The target is small nuclear ribonucleoprotein E.

Target sequence: MEYRGQGQKVQKVMVQPINLIFRYLQNRSRIQVWLYEQVNMQIEGCIIGFDEYMNLVLDDAEEIHSKTKSRKQLGRIMLKGDNITLLQSVSN

Starting minibinder sequence: GLLPLERVPGGFFLRLERVHPIAPRPERPDVPRFLYHFLLIVPSGREALIFAPTDFSRARSAEWLKRALHITDDEAEAVIRMVEKLMQ

Backbone model:
């Protein structure tokens, strides 16, 4: 079965297991994202959209340098799903 | 419904949630690749999503797990072994 994000709410294209990411979207959770290609930093942001390939749109995004913990404001960004290694909420 | 959570030593649970194709590497365009999505539940009950491509690096993944979740080498290894098992 093929899912498409166009013409419907992106969070509803998901198979049963994407319940967590859908919950992050509904709750406007701020999430921390770890990336394969960028070992020296993480991205934090509020998820506002995603597709069936886990390409994400984050709002109020920040780049956090792993060593210094300095933060750079990025605004609204898109992350390619195949560069993501781990997602988690920044709150408990 | 949902598949059962797999128990991992140390009080972790893992479940394969989704598999989908991703672009092959340019140097090997005839070798298909997939991205595997896992739900991980740590002993405290916190949840994380883990993404593993078909050709993921075991060592790099262990490093990310330890740093992101503040877990031990043995715990990260156990999670990775279950990831590998579920990818078969």
């Amino acid at each position: 079965m093929e899912y498409r994000g166009q013409g419907q709410k992106v969070q509803k294209v998901m198979v049963q297991p994407i319940n967590l990411i859908f919950r992050y979207l509904q709750n406007r959770s701020r999430i921390q994202v770890w990336l394969y290609e960028q070992v020296n930093m993480q991205i934090e942001g509020c998820i506002i959209g995603f597709d069936e390939y886990m390409n994400l749109v984050l709002d109020d995004a920040e780049e956090i340098h792993s060593k210094t913990k300095s933060r750079k404001q990025l605004g609204r960004i898109m992350l390619k799903g195949d560069n993501i290694t781990l997602l988690q909420s920044v709150s408990n | 419904g949902l598949l059962p959570l797999e128990r991992v030593p140390g009080g972790f649970f893992l479940r394969l949630e989704r598999v989908h194709p991703i672009a092959p590497r340019p140097e090997r365009p005839d070798v298909p690749r997939f991205l595997y999505h896992f739900l991980l539940i740590v002993p405290s009950g916190r949840e994380a999503l883990i993404f593993a491509p078909t050709d993921f690096s075991r060592a790099r993944s262990a490093e990310w797990l330890k740093r992101a979740l503040h877990i031990t080498d043995d715990e990260a290894e156990a999670v990775i072994r279950m990831v590998e098992k579920l990818m078969q």

Every structure and every effect on binding described here is a computational prediction, not a measurement.

What does Phe51Asp/Arg67Ile do to the starting binder?

Result: Predicted affinity is far lower. Binder Phe51, on strand 4, pairs its backbone with target Thr85 and rests against Met54, Ile84, Thr85 and Leu87. Aspartate keeps the backbone hydrogen bonds but packs only against target Ile84, probably leaving a charge in greasy surroundings. On binder helix 1, Ile67 loses arginine's hydrogen bonds to target Val39 and Ser66 and hardly reaches Trp34. Either substitution could be responsible.

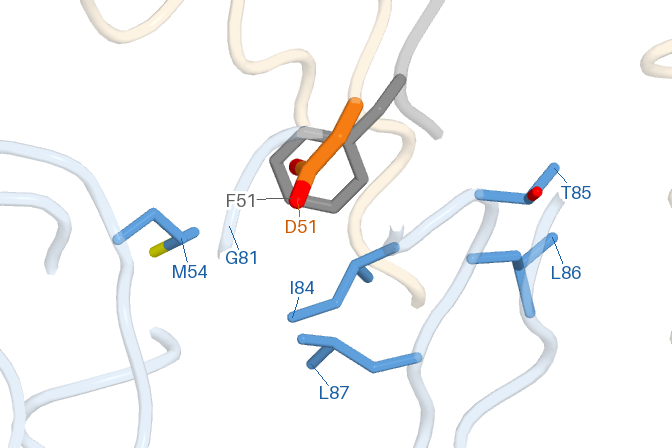
Phe51Asp, with the old side chain gray, the new one orange, and target residues including Met54, Ile84 and Leu87 blue. Only one of the repeated predictions is pictured each time, with dashes for its possible hydrogen bonds; the text counts only contacts that most of the models share.

How does the starting binder respond to Pro21Phe?

Result: The modelled interaction is essentially unchanged. Proline and phenylalanine at this strand 2 position both only graze target Tyr53, so the larger ring seems to find nothing useful to cover. The starting binder remains the best design so far.

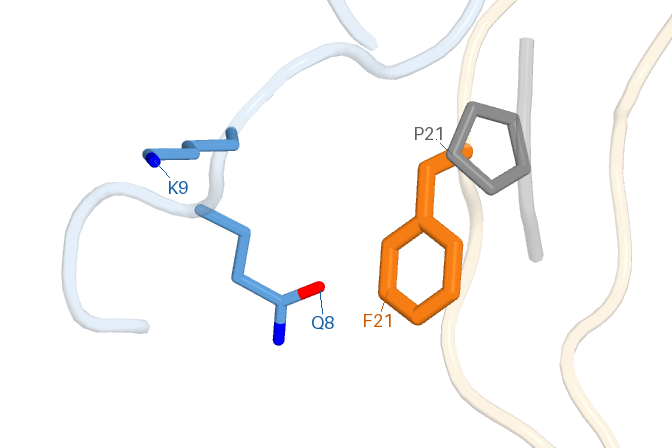
Pro21Phe, shown with target Gln8 and Lys9.

What happens when Glu17Asp shortens an acidic side chain on the same strand?

Result: Predicted affinity stays about level. Glutamate lies against target Pro17, whereas aspartate only brushes Ile18, which suggests that the Pro17 contact contributes little.

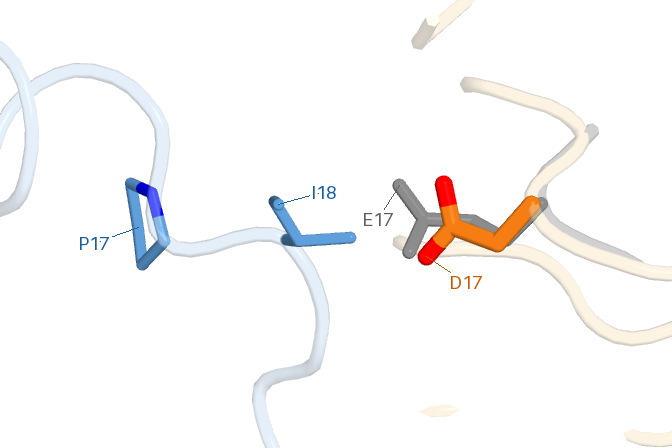
Glu17Asp beside target Pro17 and Ile18.

How does a design with Arg46Glu/Ala68Val fare?

Result: It is strongly disfavored by the calculation. Binder Ala68, on helix 1, sits against target Trp34 and Leu86, with a hydrogen bond from its backbone to Gln88. Binder Arg46 has only marginal contact with target Gln88 and Ser89. The new design cannot be placed reliably on the target, so its contacts are unknown. Valine may crowd a space suited to alanine, though the charge reversal could also matter.

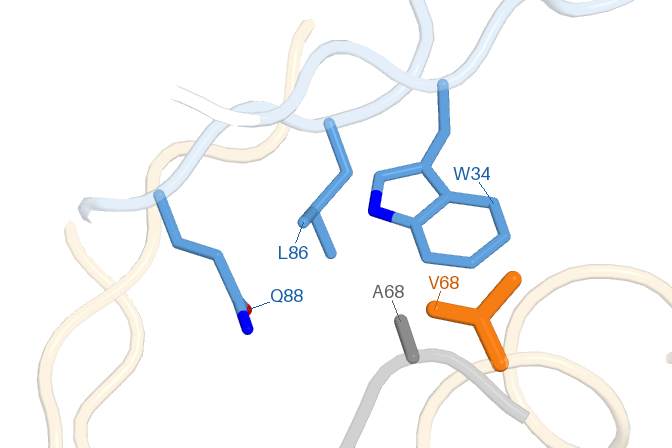
The Ala68Val site, with target Trp34, Leu86 and Gln88.

What if Leu49Lys puts a positive charge on strand 4?

Result: This substitution is predicted to weaken binding. Leucine lies against target Leu20 and Leu87. Lysine keeps both the packing and the backbone pairing with Leu87, but trades Leu20 for Ile21. Its charged tip is probably a poor match for this hydrocarbon patch on the target.

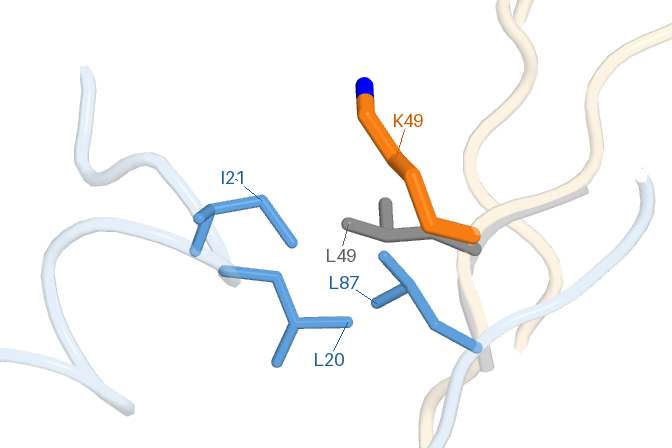
Leu49Lys among target Leu20, Ile21 and Leu87.

How does Arg18His, on strand 2, affect the starting binder?

Result: Binding is predicted to be about as strong as before. Binder Arg18 rests against target Glu52 and hydrogen-bonds to its backbone, whereas the shorter histidine only just reaches that residue. These contacts therefore seem to add little. The best design so far keeps its arginine.

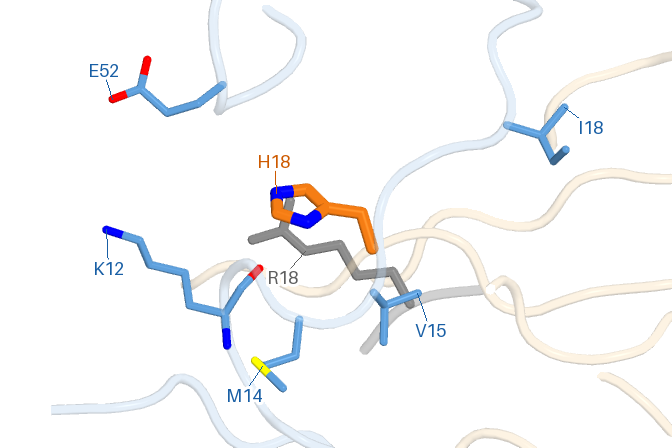
Arg18His, shown with target Lys12, Met14, Val15, Ile18 and Glu52.

What comes of introducing leucines with Gly1Leu/Glu17Leu?

Result: The modelled interaction gets weaker. Binder Gly1 has no stable partner, and Leu1 only skims target Val13. Binder Leu17 keeps glutamate's contact with target Pro17 and adds Gln16, while binder Leu2 loses its own contact with Gln16. These small shifts do not explain the decline.

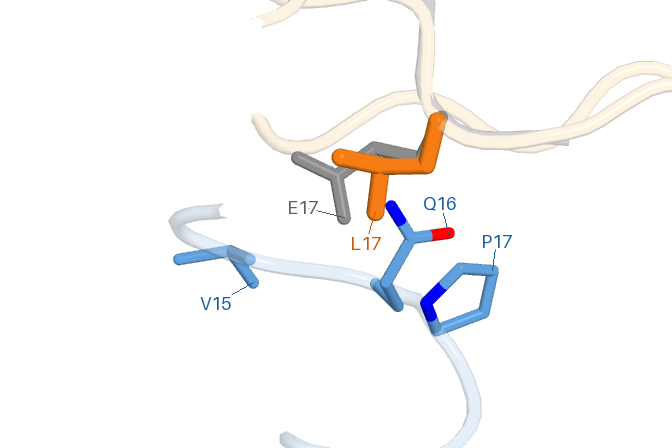
Glu17Leu near target Val15, Gln16 and Pro17, with the old binder superimposed on the new pose.

How does Gly1Thr/Trp64Val compare with the starting binder?

Result: Predicted affinity is higher, and this becomes the best design so far. On helix 1, binder Trp64 leans on target Tyr36 and Thr85. Valine keeps Thr85 and meets Trp34 and Leu86, while binder Arg60 now lies against target Tyr36. The helix may sit more comfortably on this largely hydrophobic face. Binder Thr1 makes only a glancing contact with target Met14, but the two substitutions are not separated here. Both are carried forward.

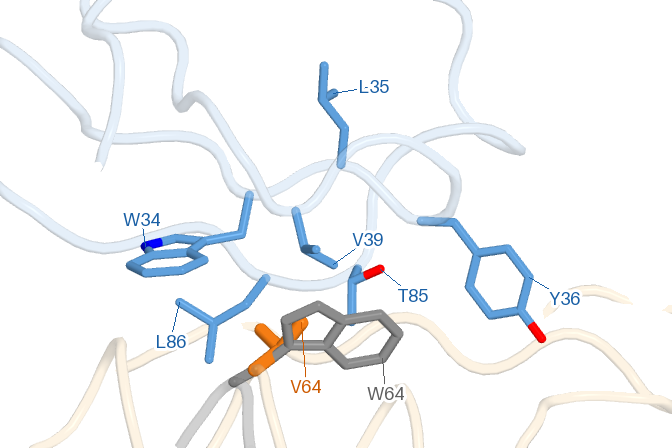
Trp64Val with target Trp34, Tyr36, Thr85 and Leu86.

What does Arg60Val do on this new background?

Result: The calculation shows no clear preference. Arginine, on binder helix 1, rests on target Tyr36, and valine contacts neighboring Glu37 instead. A long, positively charged side chain appears dispensable here, though the best design so far keeps it.

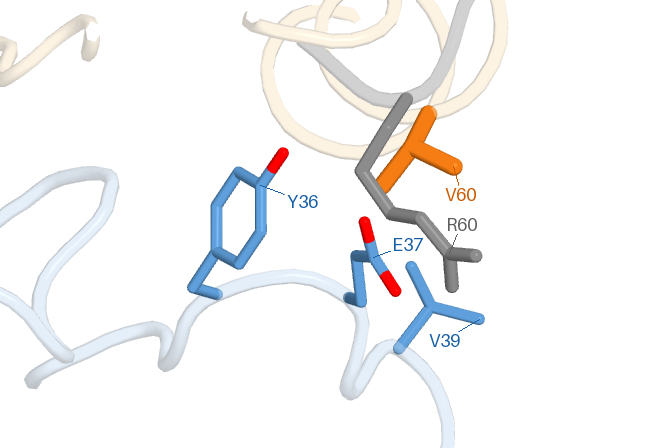
Arg60Val near target Tyr36, Glu37 and Val39.

What is the effect of Leu2Phe/Asp55Asn, both in binder loops?

Result: Binding is predicted to stay much the same. In the best design so far, binder Leu2 touches target Pro17, while its replacement only grazes Gln16. Binder Asp55 is at the edge of target Tyr36, and asparagine has no lasting contact. Neither position seems to bear much load, and neither substitution is kept.

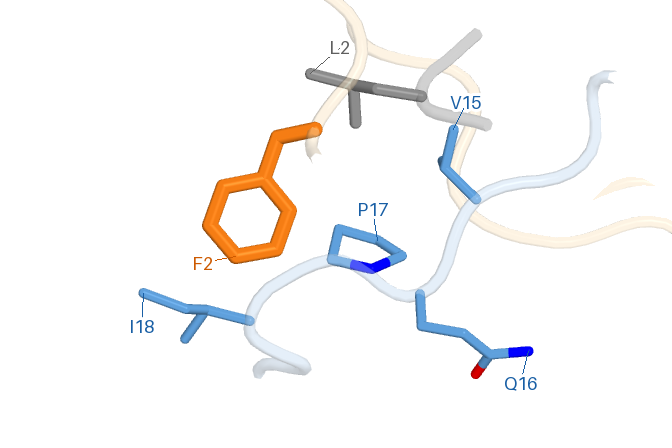
Leu2Phe alongside target Val15, Gln16, Pro17 and Ile18.

How does Leu65Val/Ala68Ile, within helix 1, affect the design?

Result: The pair is predicted to impair binding severely. Binder position 65 scarcely reaches target Leu86 with either side chain. Ile68 still meets target Trp34 and Leu86, but its backbone hydrogen bond to Gln88 is gone. Nearby, binder Arg67 loses target Trp34 and binder Leu69 loses target Leu86. A plausible reading is that the bulkier isoleucine props the helix away from the surface, although Leu65Val may contribute.

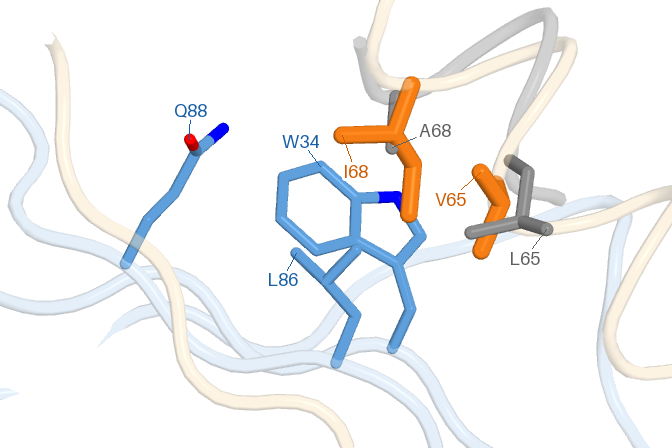
Leu65Val and Ala68Ile facing target Trp34, Leu86 and Gln88.

What happens with Leu49Phe/Ala68Met?

Result: The modelled interaction gets much weaker. Beforehand, binder Leu49 nestles among target Leu20, Ile21 and Leu87, and binder Ala68 lies against target Trp34 and Leu86. Afterward, no trustworthy arrangement of the complex emerges. Either enlargement could overfill its site, but the earlier designs that replace Ala68 also fare very poorly, which points to limited room there.

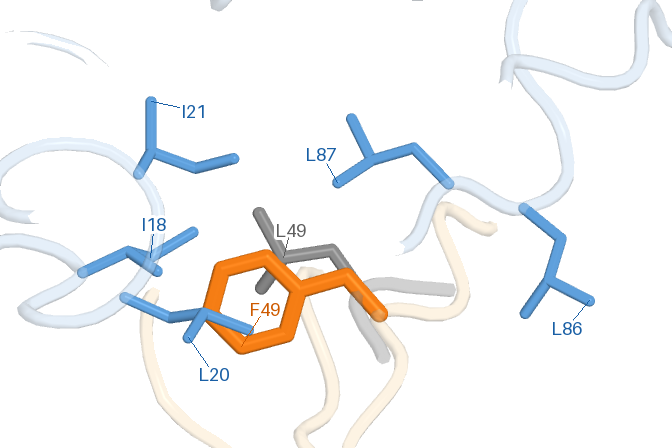
The Leu49Phe site, with target Ile18, Leu20, Ile21 and Leu87.

What if Thr1Gly/His20Thr restores the first residue and alters strand 2?

Result: Predicted affinity hardly moves, and the pair is not retained. Glycine gives up a faint contact with target Met14. Binder Thr20 only brushes target Glu52 and Tyr53, where histidine lies against Tyr53, but binder Pro21 now takes up that packing. The outcome hints that Trp64Val matters more than Gly1Thr in the earlier pair, although opposing effects could cancel here.

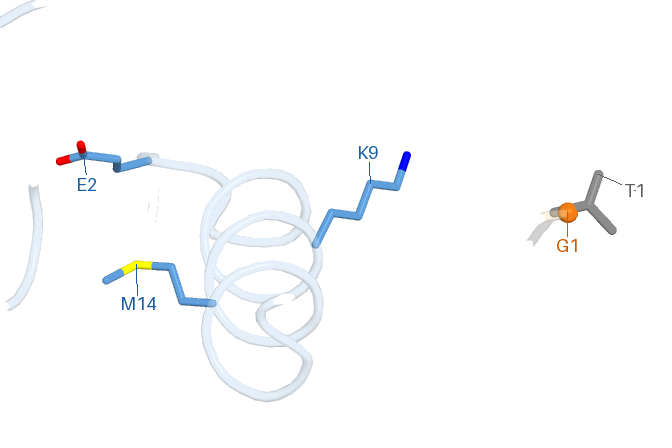
Thr1Gly, shown with target Glu2, Lys9 and Met14.

What does His37Val do on strand 3?

Result: It is favored by the calculation and joins the best design so far. Histidine contacts target Met54, whereas valine settles against Ile18. Binder Glu17 and Arg18 also close in on target Ile18, and binder His20 gains a hydrogen bond to the backbone of target Tyr53. A compact nonpolar side chain probably suits this hydrophobic spot better than a polar ring, and may let strand 2 approach more closely.

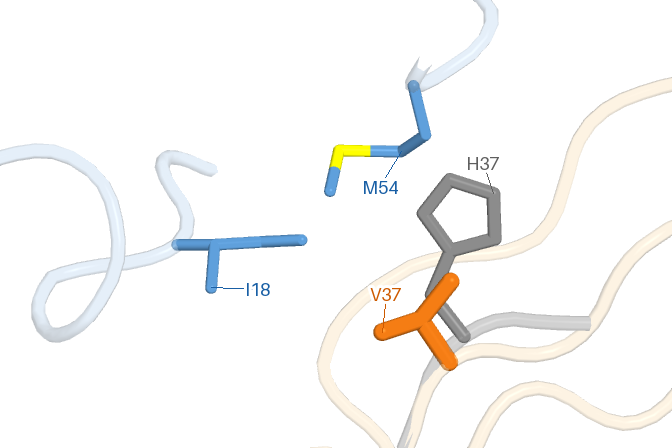
His37Val beside target Ile18 and Met54.

How do the aromatic side chains of Leu49Trp/Arg60Tyr fare?

Result: Predicted affinity is lower. Binder Trp49 retains target Leu20, Ile21 and Leu87 but loses Ile18, as do binder Glu17 and Val37. Binder Tyr60 spreads more widely than arginine, which touches target Tyr36 and Val39: it covers Leu35 through Val39 as well as Thr85, and hydrogen-bonds to the target backbone. Tryptophan may disturb the cluster around target Ile18 by more than tyrosine can repay, but their effects are not isolated.

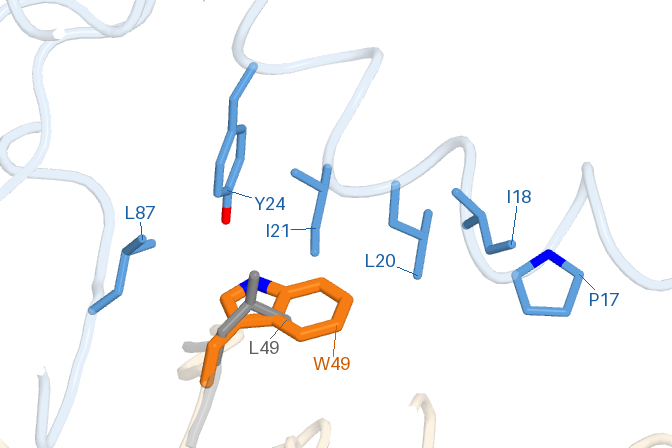
Leu49Trp with target Ile18, Leu20, Ile21, Tyr24 and Leu87.

What happens when His20Thr/Ser61Leu is applied to the best design so far?

Result: The pair is predicted to strengthen binding, and both substitutions are carried forward. On helix 1, binder Ser61 only skims target Tyr36 and Thr85, while leucine sits against Thr85. Binder Thr20 still touches target Tyr53, but its hydrogen bond goes to the backbone of Glu52 instead of Tyr53. Binder Phe51 and Phe56 also gain contacts with target Tyr36. Leucine's added nonpolar surface is a plausible cause, since the earlier pair containing His20Thr is neutral, but that comparison has a different background.

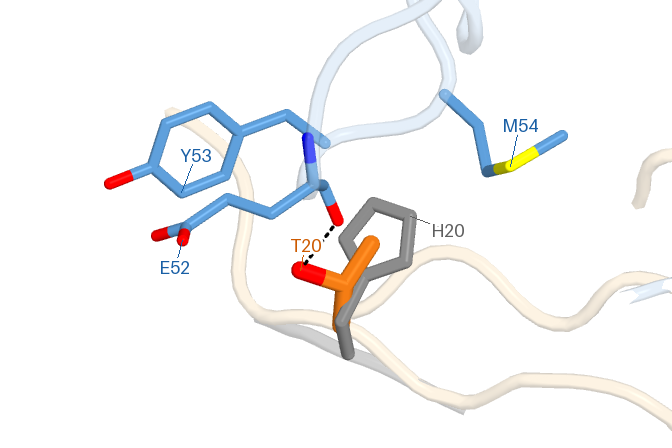
His20Thr next to target Glu52, Tyr53 and Met54.

How does Arg46Ser, on strand 4, affect this design?

Result: The modelled interaction is about as strong as before. Arginine hydrogen-bonds to target Gln88, while serine merely grazes Asn92. The backbone bond from binder Ala68 to target Gln88 also disappears, so these polar links seem dispensable. The best design so far keeps Arg46.

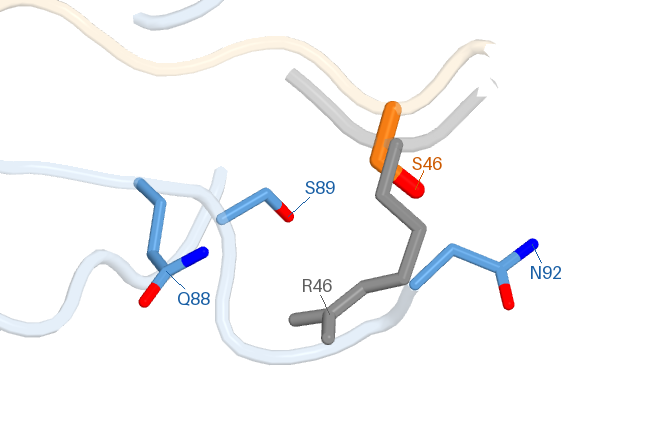
Arg46Ser near target Gln88, Ser89 and Asn92.

What is the effect of Glu47Gln/Val64Tyr?

Result: The calculation neither favors nor disfavors it, and it is not adopted. Binder Glu47 touches target Leu20 and forms a salt bridge with Arg23, whereas glutamine offers only a hydrogen bond to Arg23. Binder Tyr64 keeps target Trp34 and Thr85, exchanging Leu86 for packing and a backbone hydrogen bond at Leu35. Position 64 can therefore hold a ring, so small size alone is unlikely to explain the earlier result with valine.

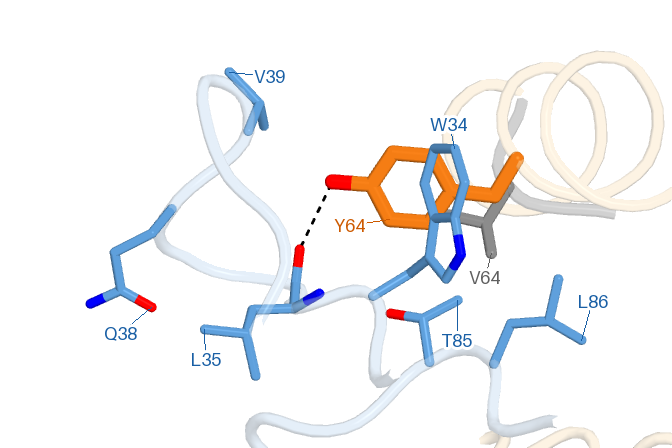
Val64Tyr with target Trp34, Leu35, Thr85 and Leu86.

Which design ranks highest overall?

It is the one carrying Gly1Thr/His20Thr/His37Val/Ser61Leu/Trp64Val, whose predicted affinity is far higher than that of the starting binder.

Its sequence: TLLPLERVPGGFFLRLERVTPIAPRPERPDVPRFLYVFLLIVPSGREALIFAPTDFSRARLAEVLKRALHITDDEAEAVIRMVEKLMQ

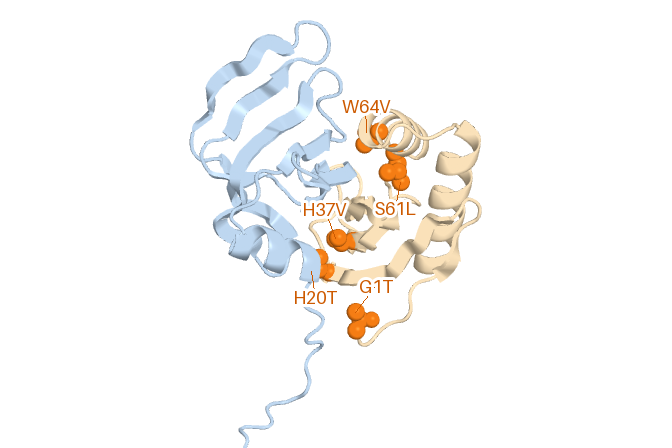
The whole final complex, with the target pale blue, the binder pale orange, and side chains that differ from the start as orange spheres.

What does this target want from a binder?

The predictions favor a binder strand that pairs with the target backbone at Thr85 and Leu87 and covers the adjoining hydrophobic surface. Binder Leu49 suits target Ile18, Leu20, Ile21 and Leu87, while binder Phe51 spans target Met54, Ile84 and Leu87. Valine at binder position 37 extends this nonpolar layer over target Ile18.

They also favor a helix lying close against target Trp34, Thr85 and Leu86, with binder alanine at 68, leucine at 61, and a residue at 64 that reaches target Trp34, as valine and tyrosine do. Binder positions 18, 21, 46 and 60 tolerate the single substitutions tried.

The calculations argue against charge at binder positions 49 and 51, aromatic bulk at 49, and larger side chains at 68. Of these, only the charge at 49 is tested alone; the rest are inferred from paired substitutions.